Substitutions in a minibinder against a 2'-5' RNA ligase

The target was the 2'-5' RNA ligase from the Microgenomates group.

Target sequence: MEPHITIAGNIEEDLNFIEDISKKLISSKKEFKVSLGEVSFSTTYFQSVFVRVRSQASLMQLNMDLKEAFGLDNDVFMPHMSLFYGDHDMDTREKIAKEISSLYGSFMVKEVIIVPSTKNPREWEHLKTISLEN

Starting binder sequence: MSEEDRKYIRIVLPLDFDKSKKKVIRKAMKALAKYVLEQGFNPSIEFVAEGLSFSTKEEIKEYLKEGEKKGLF

Predicted complex (target, then binder):
């Protein structure tokens, strides 16, 4: 099980279709750097306590392109890496976010993965891997 | 279509990411586990970075015990 950043989700399409479209959008893009930052918290089950990911042009553009290609809702994209999920009370979320404070570091994005729904045992399965251009 | 047919496109934290910084993630898990044990009820915890879910205080206590034993925190 790996810590991760979701670029686009809730895609209701056949796996082969998702892979074909995503390769078209991603495989010709250069590898890009992602920077992790401060620990923050929010108000929902799936956005509970997380590490913020710094906005970065390639990442934000990729979210936009994937949402357009798959006809997804164009909600605000807040890139983040969840530490834990759950409807914990706000004082708990705040206390833990302050104790950890931050996770600064960066890495090159060399590939993305297609995974199934989080409530499915197959979520831990990398269904497809798409490499960026180095 | 059902939610179970849905797919996600994700970036995974690389295996060669700084091990000392990955320990920060596990310290967050430990902090939540300890806080939840201080509550007076049986909470549920879902640790995303480890793919773990707990429904009882006993499961949370075992997680903390094994993590300390293995030096993960």
């Amino acid at each position: 099980m790996e810590p991760h950043i979701t670029i686009a989700g809730n895609i209701e399409e056949d796996l082969n279709f998702i892979e074909d479209i995503s390769k078209k959008l991603i495989s010709s893009k250069k590898e890009f750097k992602v920077s992790l930052g401060e620990v923050s918290f929010s108000t929902t089950y799936f956005q509970s306590v997380f590490v913020r990911v710094r906005s970065q042009a390639s990442l934000m553009q990729l979210n936009m392109d994937l949402k357009e290609a798959f006809g997804l809702d164009n909600d605000v994209f807040m890139p983040h890496m969840s530490l834990f999920y759950g409807d914990h009370d706000m004082d708990t979320r705040e206390k833990i976010a302050k104790e950890i404070s931050s996770l600064y570091g960066s890495f090159m994005v060399k590939e993305v993965i297609i995974v199934p729904s989080t409530k499915n045992p197959r979520e831990w399965e990398h269904l497809k891997t798409i490499s960026l251009e180095n | 279509m059902s939610e179970e047919d849905r797919k996600y496109i994700r970036i995974v934290l690389p295996l060669d990411f700084d091990k000392s910084k990955k320990k920060v993630i596990r310290k967050a898990m430990k902090a939540l586990a300890k806080y939840v044990l201080e509550q007076g009820f049986n909470p549920s915890i879902e640790f995303v970075a480890e793919g773990l879910s707990f429904s009882t205080k006993e499961e949370i206590k075992e997680y903390l015990k094994e993590g300390e034993k293995k030096g993960l925190f």

All structures and outcomes here came from computation, and no affinity was measured.

Design 1 introduced p.Tyr8Lys and p.Phe41Glu into the starting binder. Loop residue Tyr8 had lain against target Gly9, Asn10 and Ser117, while Phe41 had no lasting contact. The pair was predicted to boost binding and was carried forward. Lys8 made a backbone hydrogen bond to target Ser117, and Glu41 sat near the like-charged target Asp89. More tellingly, the binder's first strand slid by two residues, so that Ile11 replaced Ile9 in pairing with target Ile7 and Ala8. This new register may explain the gain, though neither substitution was tested alone.

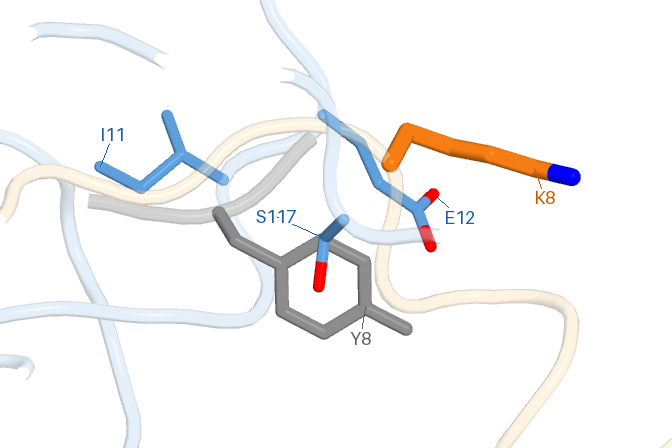
Binder p.Tyr8Lys with target Ile11, Glu12 and Ser117, the old binder overlaid on the new pose (old side chain gray, new orange, target blue). These views use one predicted model apiece and draw its polar contacts as dashes; a bond that most other predictions lack is treated as absent in the text.

Design 2 added p.Lys8Thr, p.Ile11Gln and p.Ser44His to that best design so far. Binder Lys8 had bonded to target Ser117, Ile11 had nestled among target Ile7, Ile11, Leu66 and Val112, and Ser44 had grazed target His88. Predicted binding was essentially unchanged, and the substitutions were dropped. Thr8 and Gln11 kept the backbone bonds, and His44 stayed peripheral. Gln11 also hydrogen-bonded to target Ser22, perhaps offsetting the cost of placing an amide among hydrophobic groups.

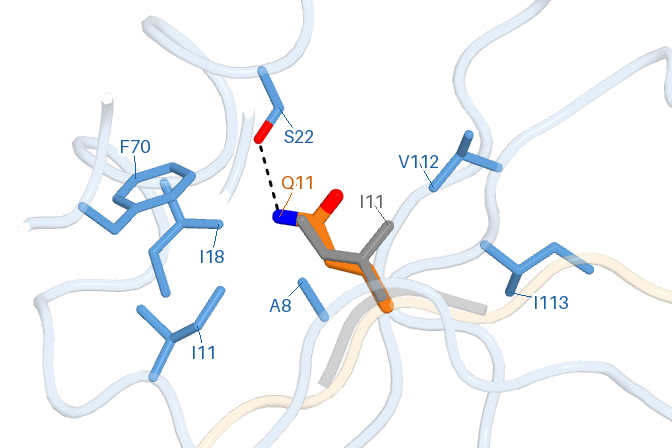
Binder p.Ile11Gln with target Ala8, Ile11, Ile18, Ser22, Phe70, Val112 and Ile113.

Design 3 tried p.Ile9Thr, p.Arg10Lys and p.Lys27Leu. Binder Ile9 had touched target Ile18, Arg10 had stretched across target Val115 and Trp124 and hydrogen-bonded to Thr6 and Ser117, and Lys27 had brushed target Ile100. These left predicted binding about the same and were not kept. Thr9 still reached the target's Ile18, while Leu27 had no stable partner. Lys10 lost the side-chain hydrogen bonds but retained most of the packing, suggesting that a long, positive side chain sufficed.

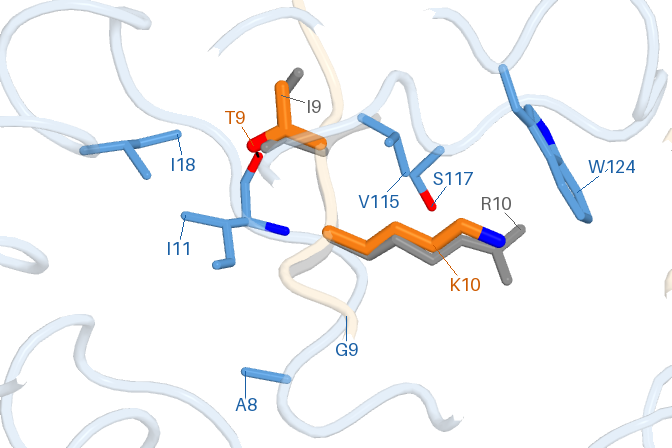
Binder p.Arg10Lys and p.Ile9Thr with target Ala8, Gly9, Ile11, Ile18, Val115, Ser117 and Trp124.

Design 4 combined p.Ile9Leu, p.Val12Ser and p.Leu15Trp. Binder Ile9 and Val12 had paired with the backbones of target Ile11 and Ile113, respectively, and Leu15 had occupied a hydrophobic patch of target Pro3, Ile5, Leu36, Met81 and Phe107. The combination was predicted to diminish binding greatly and was set aside. Leu9 and Ser12 lost their backbone bonds, and Trp15 held no consistent contact. Tryptophan's bulk and serine's weaker preference for strands may both have loosened the pairing.

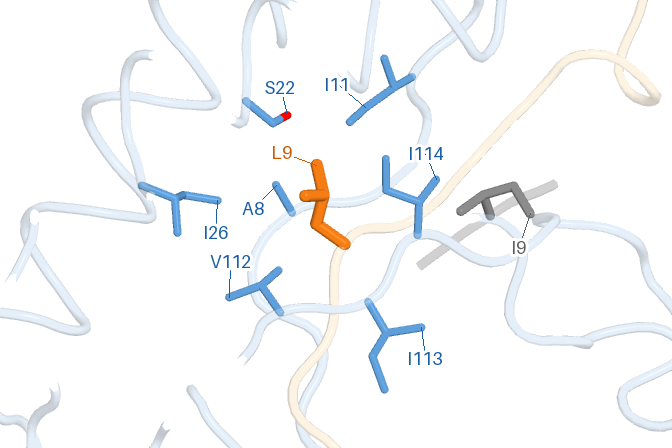
Binder p.Ile9Leu with target Ala8, Ile11, Ser22, Ile26, Val112, Ile113 and Ile114, the old binder overlaid on the new pose.

Design 5 brought in p.Lys8Tyr, p.Lys19Pro and p.Ala28Ser. Binder Lys8 had bonded to target Ser117, and in the second helix Lys19 had been free of the target while Ala28 met target Ile100. No clear change in binding was predicted, so the best design so far stood. Ser28 kept its contact and Pro19 made none. Tyr8 retained the backbone bond and leaned on target Asn10 and Glu12, so the new register apparently did not require lysine.

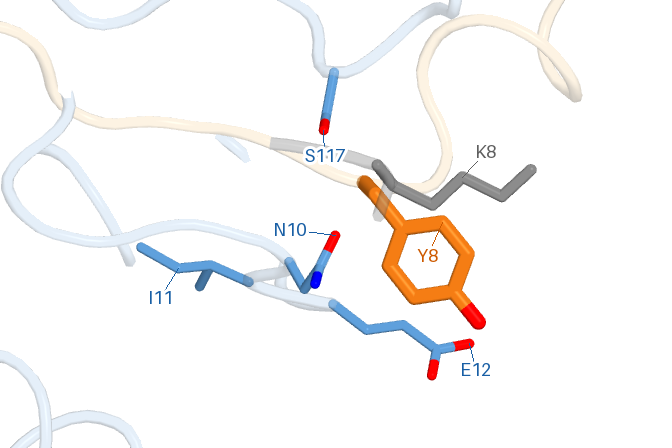
Binder p.Lys8Tyr with target Asn10, Ile11, Glu12 and Ser117.

Design 6 paired p.Leu13Glu with p.Phe17Trp. Binder Leu13 had rested against target Ile7, Val109 and Val112, and Phe17 against target Pro3, Leu36, Met81, Leu103 and Phe107. Together they were predicted to diminish binding and were discarded. Trp17 lost the target's Phe107, and the strand slipped back toward its starting register, with Glu13 beside target Pro3. The slip plausibly spared the carboxylate from burial in a hydrophobic site.

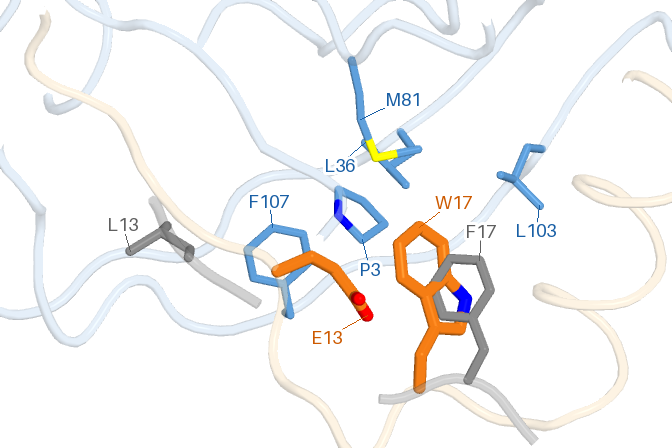
Binder p.Leu13Glu and p.Phe17Trp with target Pro3, Leu36, Met81, Leu103 and Phe107, the old binder overlaid on the new pose.

Design 7 carried p.Phe17Thr, p.Leu32Phe, p.Glu46Asp and p.Leu52Phe. Binder Phe17 had covered the patch around target Leu36, Leu32 had met target Phe84, His88 and Ile96, Glu46 had paired with target Tyr85, and Leu52 had skimmed target Pro121 and Arg122. The set was predicted to diminish binding sharply and was abandoned. Phe32, Asp46 and Phe52 kept their partners, Asp46 adding a hydrogen bond to target Tyr45. Thr17, however, no longer reached target Leu36, Met81 or Leu103, making lost hydrophobic coverage the likeliest cause.

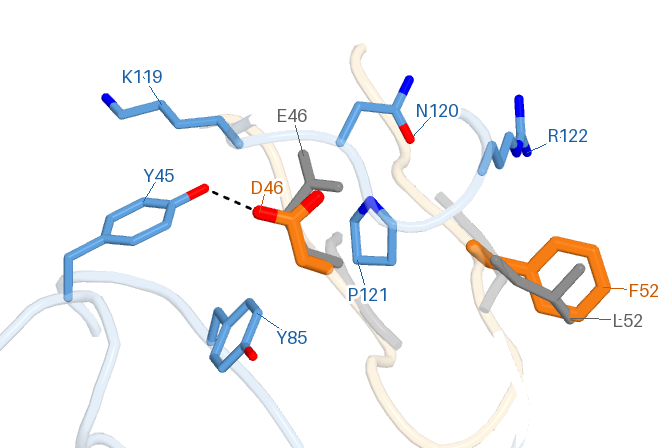
Binder p.Glu46Asp and p.Leu52Phe with target Tyr45, Tyr85, Lys119, Asn120, Pro121 and Arg122.

Design 8 used p.Arg6Met, p.Leu15Phe and p.Met29Lys. Binder Arg6 had grazed target Glu12, Leu15 had filled the patch by target Pro3, and Met29 had touched target Leu83. Here too the substitutions were predicted to diminish binding greatly, and none was kept. Phe15 added target His4 and Val34, but Met6 and Lys29 made no lasting contact, and binder Ile25 lost target Leu83 and Leu103. The larger ring or the new charge may have unseated the second helix.

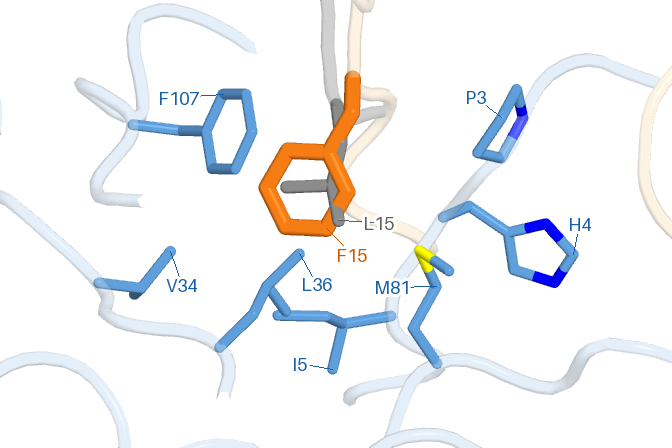
Binder p.Leu15Phe with target Pro3, His4, Ile5, Val34, Leu36, Met81 and Phe107.

Design 9 consisted of p.Glu4Ile, p.Leu32Lys and p.Glu50Phe. Binder Glu4 had been unengaged, Leu32 had sat against target Phe84, His88 and Ile96, and Glu50 had brushed target Met1. They were predicted to diminish binding and went no further. Ile4 remained free and Phe50 met target Pro3. Lys32 kept leucine's neighbors and hydrogen-bonded to target His88 and the Tyr85 backbone, but those bonds may not have repaid the cost of partly burying a charge.

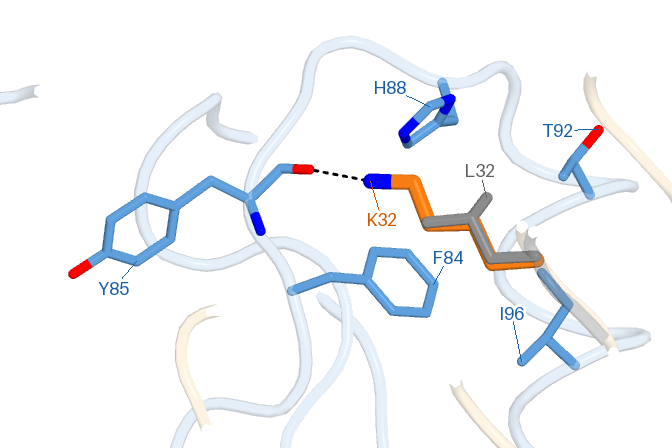
Binder p.Leu32Lys with target Phe84, Tyr85, His88, Thr92 and Ile96.

Design 10 made p.Leu32Gly and p.Leu52Val, changing the binder leucine against target Phe84, His88 and Ile96 and the one fringing target Pro121 and Arg122. This pair was also predicted to diminish binding and was dropped. Gly32 made only glancing contact, and Val52 none that persisted. Glycine probably left the site unfilled and weakened the helix.

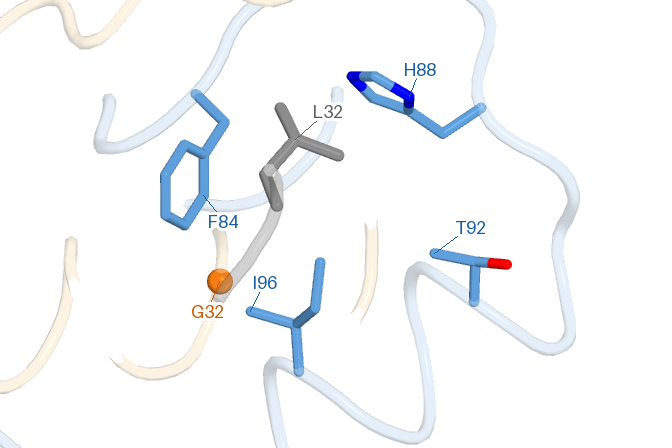
Binder p.Leu32Gly with target Phe84, His88, Thr92 and Ile96.

Design 11 tested p.Glu4Met, p.Lys7Arg, p.Glu46Asp and p.Leu52Thr. Binder Glu4 had been free, Lys7 had grazed target Asn10 and Ser117, Glu46 had touched target Tyr85 and Pro121, and Leu52 had skimmed that proline. The changes were predicted to diminish binding, leaving the best design so far in place. Met4 made only fleeting contacts, Thr52 disengaged and Asp46 lost the proline. Arg7 paired with target Asn10 and Ile11, as the starting lysine had, so a return to the earlier register may have been responsible.

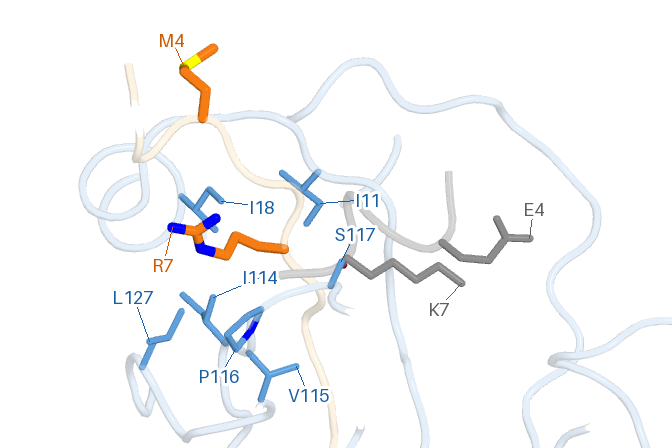
Binder p.Lys7Arg and p.Glu4Met with target Ile11, Ile18, Ile114, Val115, Pro116, Ser117 and Leu127, the old binder overlaid on the new pose.

Design 12 joined p.Lys8Tyr, p.Ile9Leu, p.Arg10Leu and p.Phe73Tyr. Binder Lys8, Ile9 and Arg10 had paired with target Ser117, Ile11 and Val115, respectively, while Phe73 made no stable contact. The group was predicted to diminish binding severely and was discarded. Tyr73 stayed free, but the strand moved by one residue: Tyr8 took over from Ile9, Leu9 from Arg10, and Leu10 entered the site by target Leu66 and Val112. Neighboring strand side chains point opposite ways, so losing arginine may have removed a cue for which face to bury.

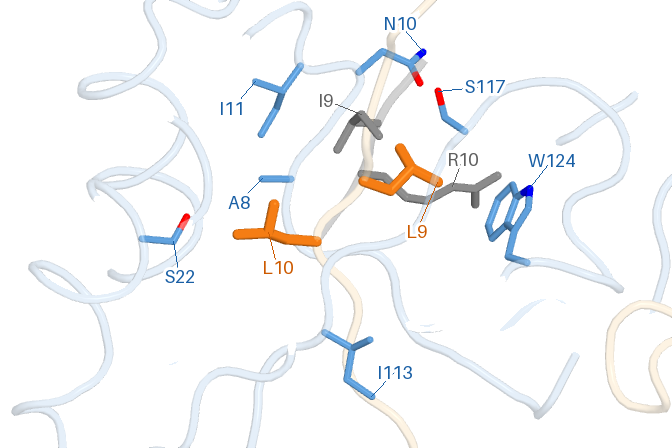
Binder p.Arg10Leu and p.Ile9Leu with target Ala8, Asn10, Ile11, Ser22, Ile113, Ser117 and Trp124.

Design 13 introduced p.Arg10Glu, p.Val24Gly, p.Ala28Leu and p.Glu46Gln. Binder Arg10 had covered target Val115 and Trp124, while Val24, Ala28 and Glu46 had met target Leu103, Ile100 and Tyr85, respectively. These were predicted to diminish binding by a wide margin and were not retained. Gln46 kept its contacts and Leu28 added target Leu83, but Gly24 lost its partner. Glu10 hydrogen-bonded to target Thr6 and Ser117 yet gave up the valine and tryptophan packing. Lost packing and a glycine-weakened helix could both have contributed.

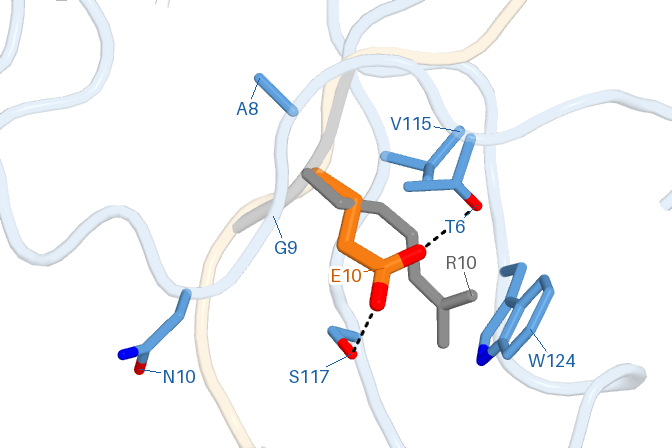
Binder p.Arg10Glu with target Thr6, Ala8, Gly9, Asn10, Val115, Ser117 and Trp124.

Design 14 comprised p.Tyr35Ser, p.Gln39Asn, p.Lys61Glu and p.Leu72Glu. Of these binder residues, only Tyr35 had steadily touched the target, at Thr92. The four were predicted to boost binding, giving a new best design so far. Ser35 just grazed that threonine, the other three remained free, and binder Glu41 gained a hydrogen bond to it. A smaller residue may have let Glu41 approach, though the contacts explained little of the gain.

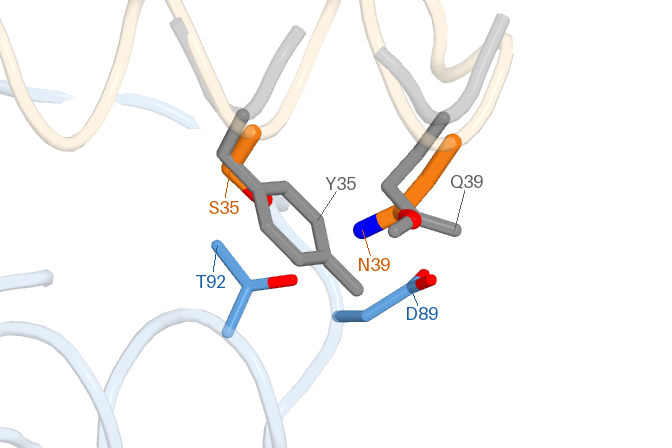
Binder p.Tyr35Ser and p.Gln39Asn with target Asp89 and Thr92.

Design 15 built on this with p.Leu13Tyr, p.Leu32Ile, p.Phe47Trp and p.Ala49His. Binder Leu13 had fitted among target Ile5, Ile7, Val109 and Val112, and Leu32 against target Phe84, His88 and Ile96. Binder Phe47 had brushed target Leu83, to which Ala49 made a backbone bond. The substitutions were predicted to diminish binding and were dropped. Ile32 kept its partners and Trp47 stayed marginal, but His49 lost the backbone bond. Tyr13 turned toward target Val34 and Phe107, hydrogen-bonding to the Met108 backbone, which suggested that it fitted leucine's site poorly.

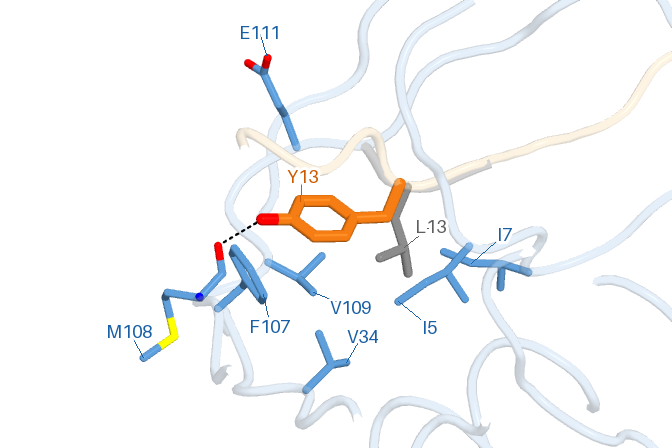
Binder p.Leu13Tyr with target Ile5, Ile7, Val34, Phe107, Met108, Val109 and Glu111.

Design 16 tried p.Ile25Leu, p.Thr56Ser and p.Glu62Lys. Binder Ile25 had touched target Leu103, and the other two had no consistent partners. The trio was predicted to boost binding and was kept. Leu25 only brushed target Pro3, Met81, Leu83 and Leu103, while Ser56 and Lys62 stayed free. Binder Asn39, Glu41 and Glu46 gained hydrogen bonds to target Thr92, His88 and Tyr45, respectively. Leucine's stronger helix preference may have helped seat the binder, but no single substitution could be credited.

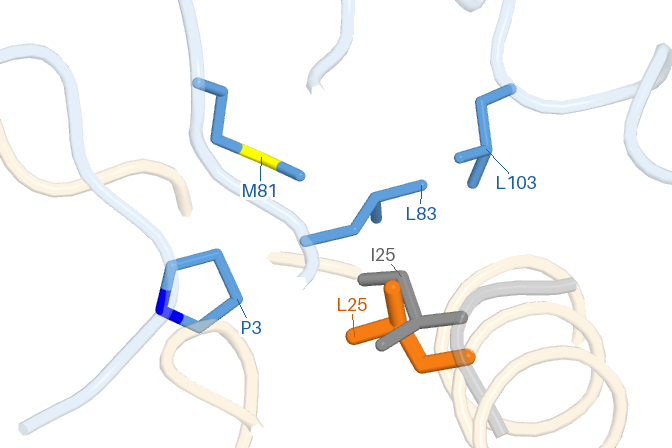
Binder p.Ile25Leu with target Pro3, Met81, Leu83 and Leu103.

Design 16 was the best overall, combining the substitutions of designs 1, 14 and 16. It had a confidently modelled interface and was predicted to bind far better than the starting binder.

Final binder sequence: MSEEDRKKIRIVLPLDFDKSKKKVLRKAMKALAKSVLENGENPSIEFVAEGLSFSSKEEIEKYLKEGEKKGEF

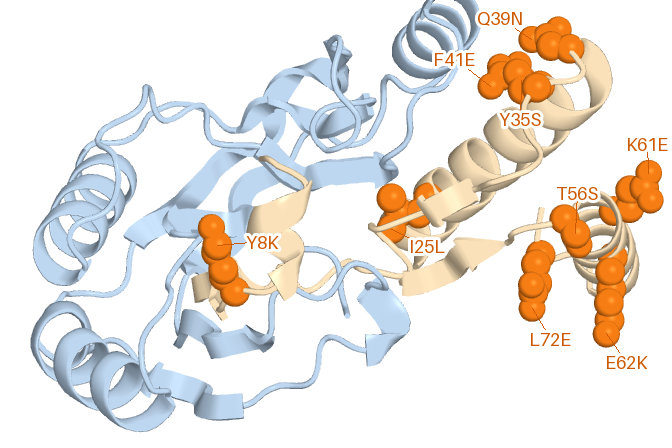
The whole final complex, with the target pale blue, the binder pale orange and side chains differing from the start as orange spheres.

Although substitutions were always tested in groups, the predictions favored a binder strand running between target residues 3–11 and 113–117 in the register first seen in design 1. Along it, they favored a long, positive side chain at binder position 10 over target Val115 and Trp124, and medium-sized aliphatic residues at 9, 11, 12, 13 and 15. Threonine at 9 and glutamine at 11 were tolerated, and position 8 was permissive. Binder Phe17, Val24, a small residue at 28 and Leu32 covered the hydrophobic surface running from target Leu36 and Leu103 to Ile96 and Phe84. Binder residues 46–49 paired with target Leu83 and Tyr85, and polar residues at 35, 39 and 41 suited target Thr92 and His88. The predictions argued against aromatic rings at binder positions 13 and 15, charges at 13, 29 and 32, glycine in the contacting helix, replacing Phe17 or Leu32, and changes that pulled the strand out of register.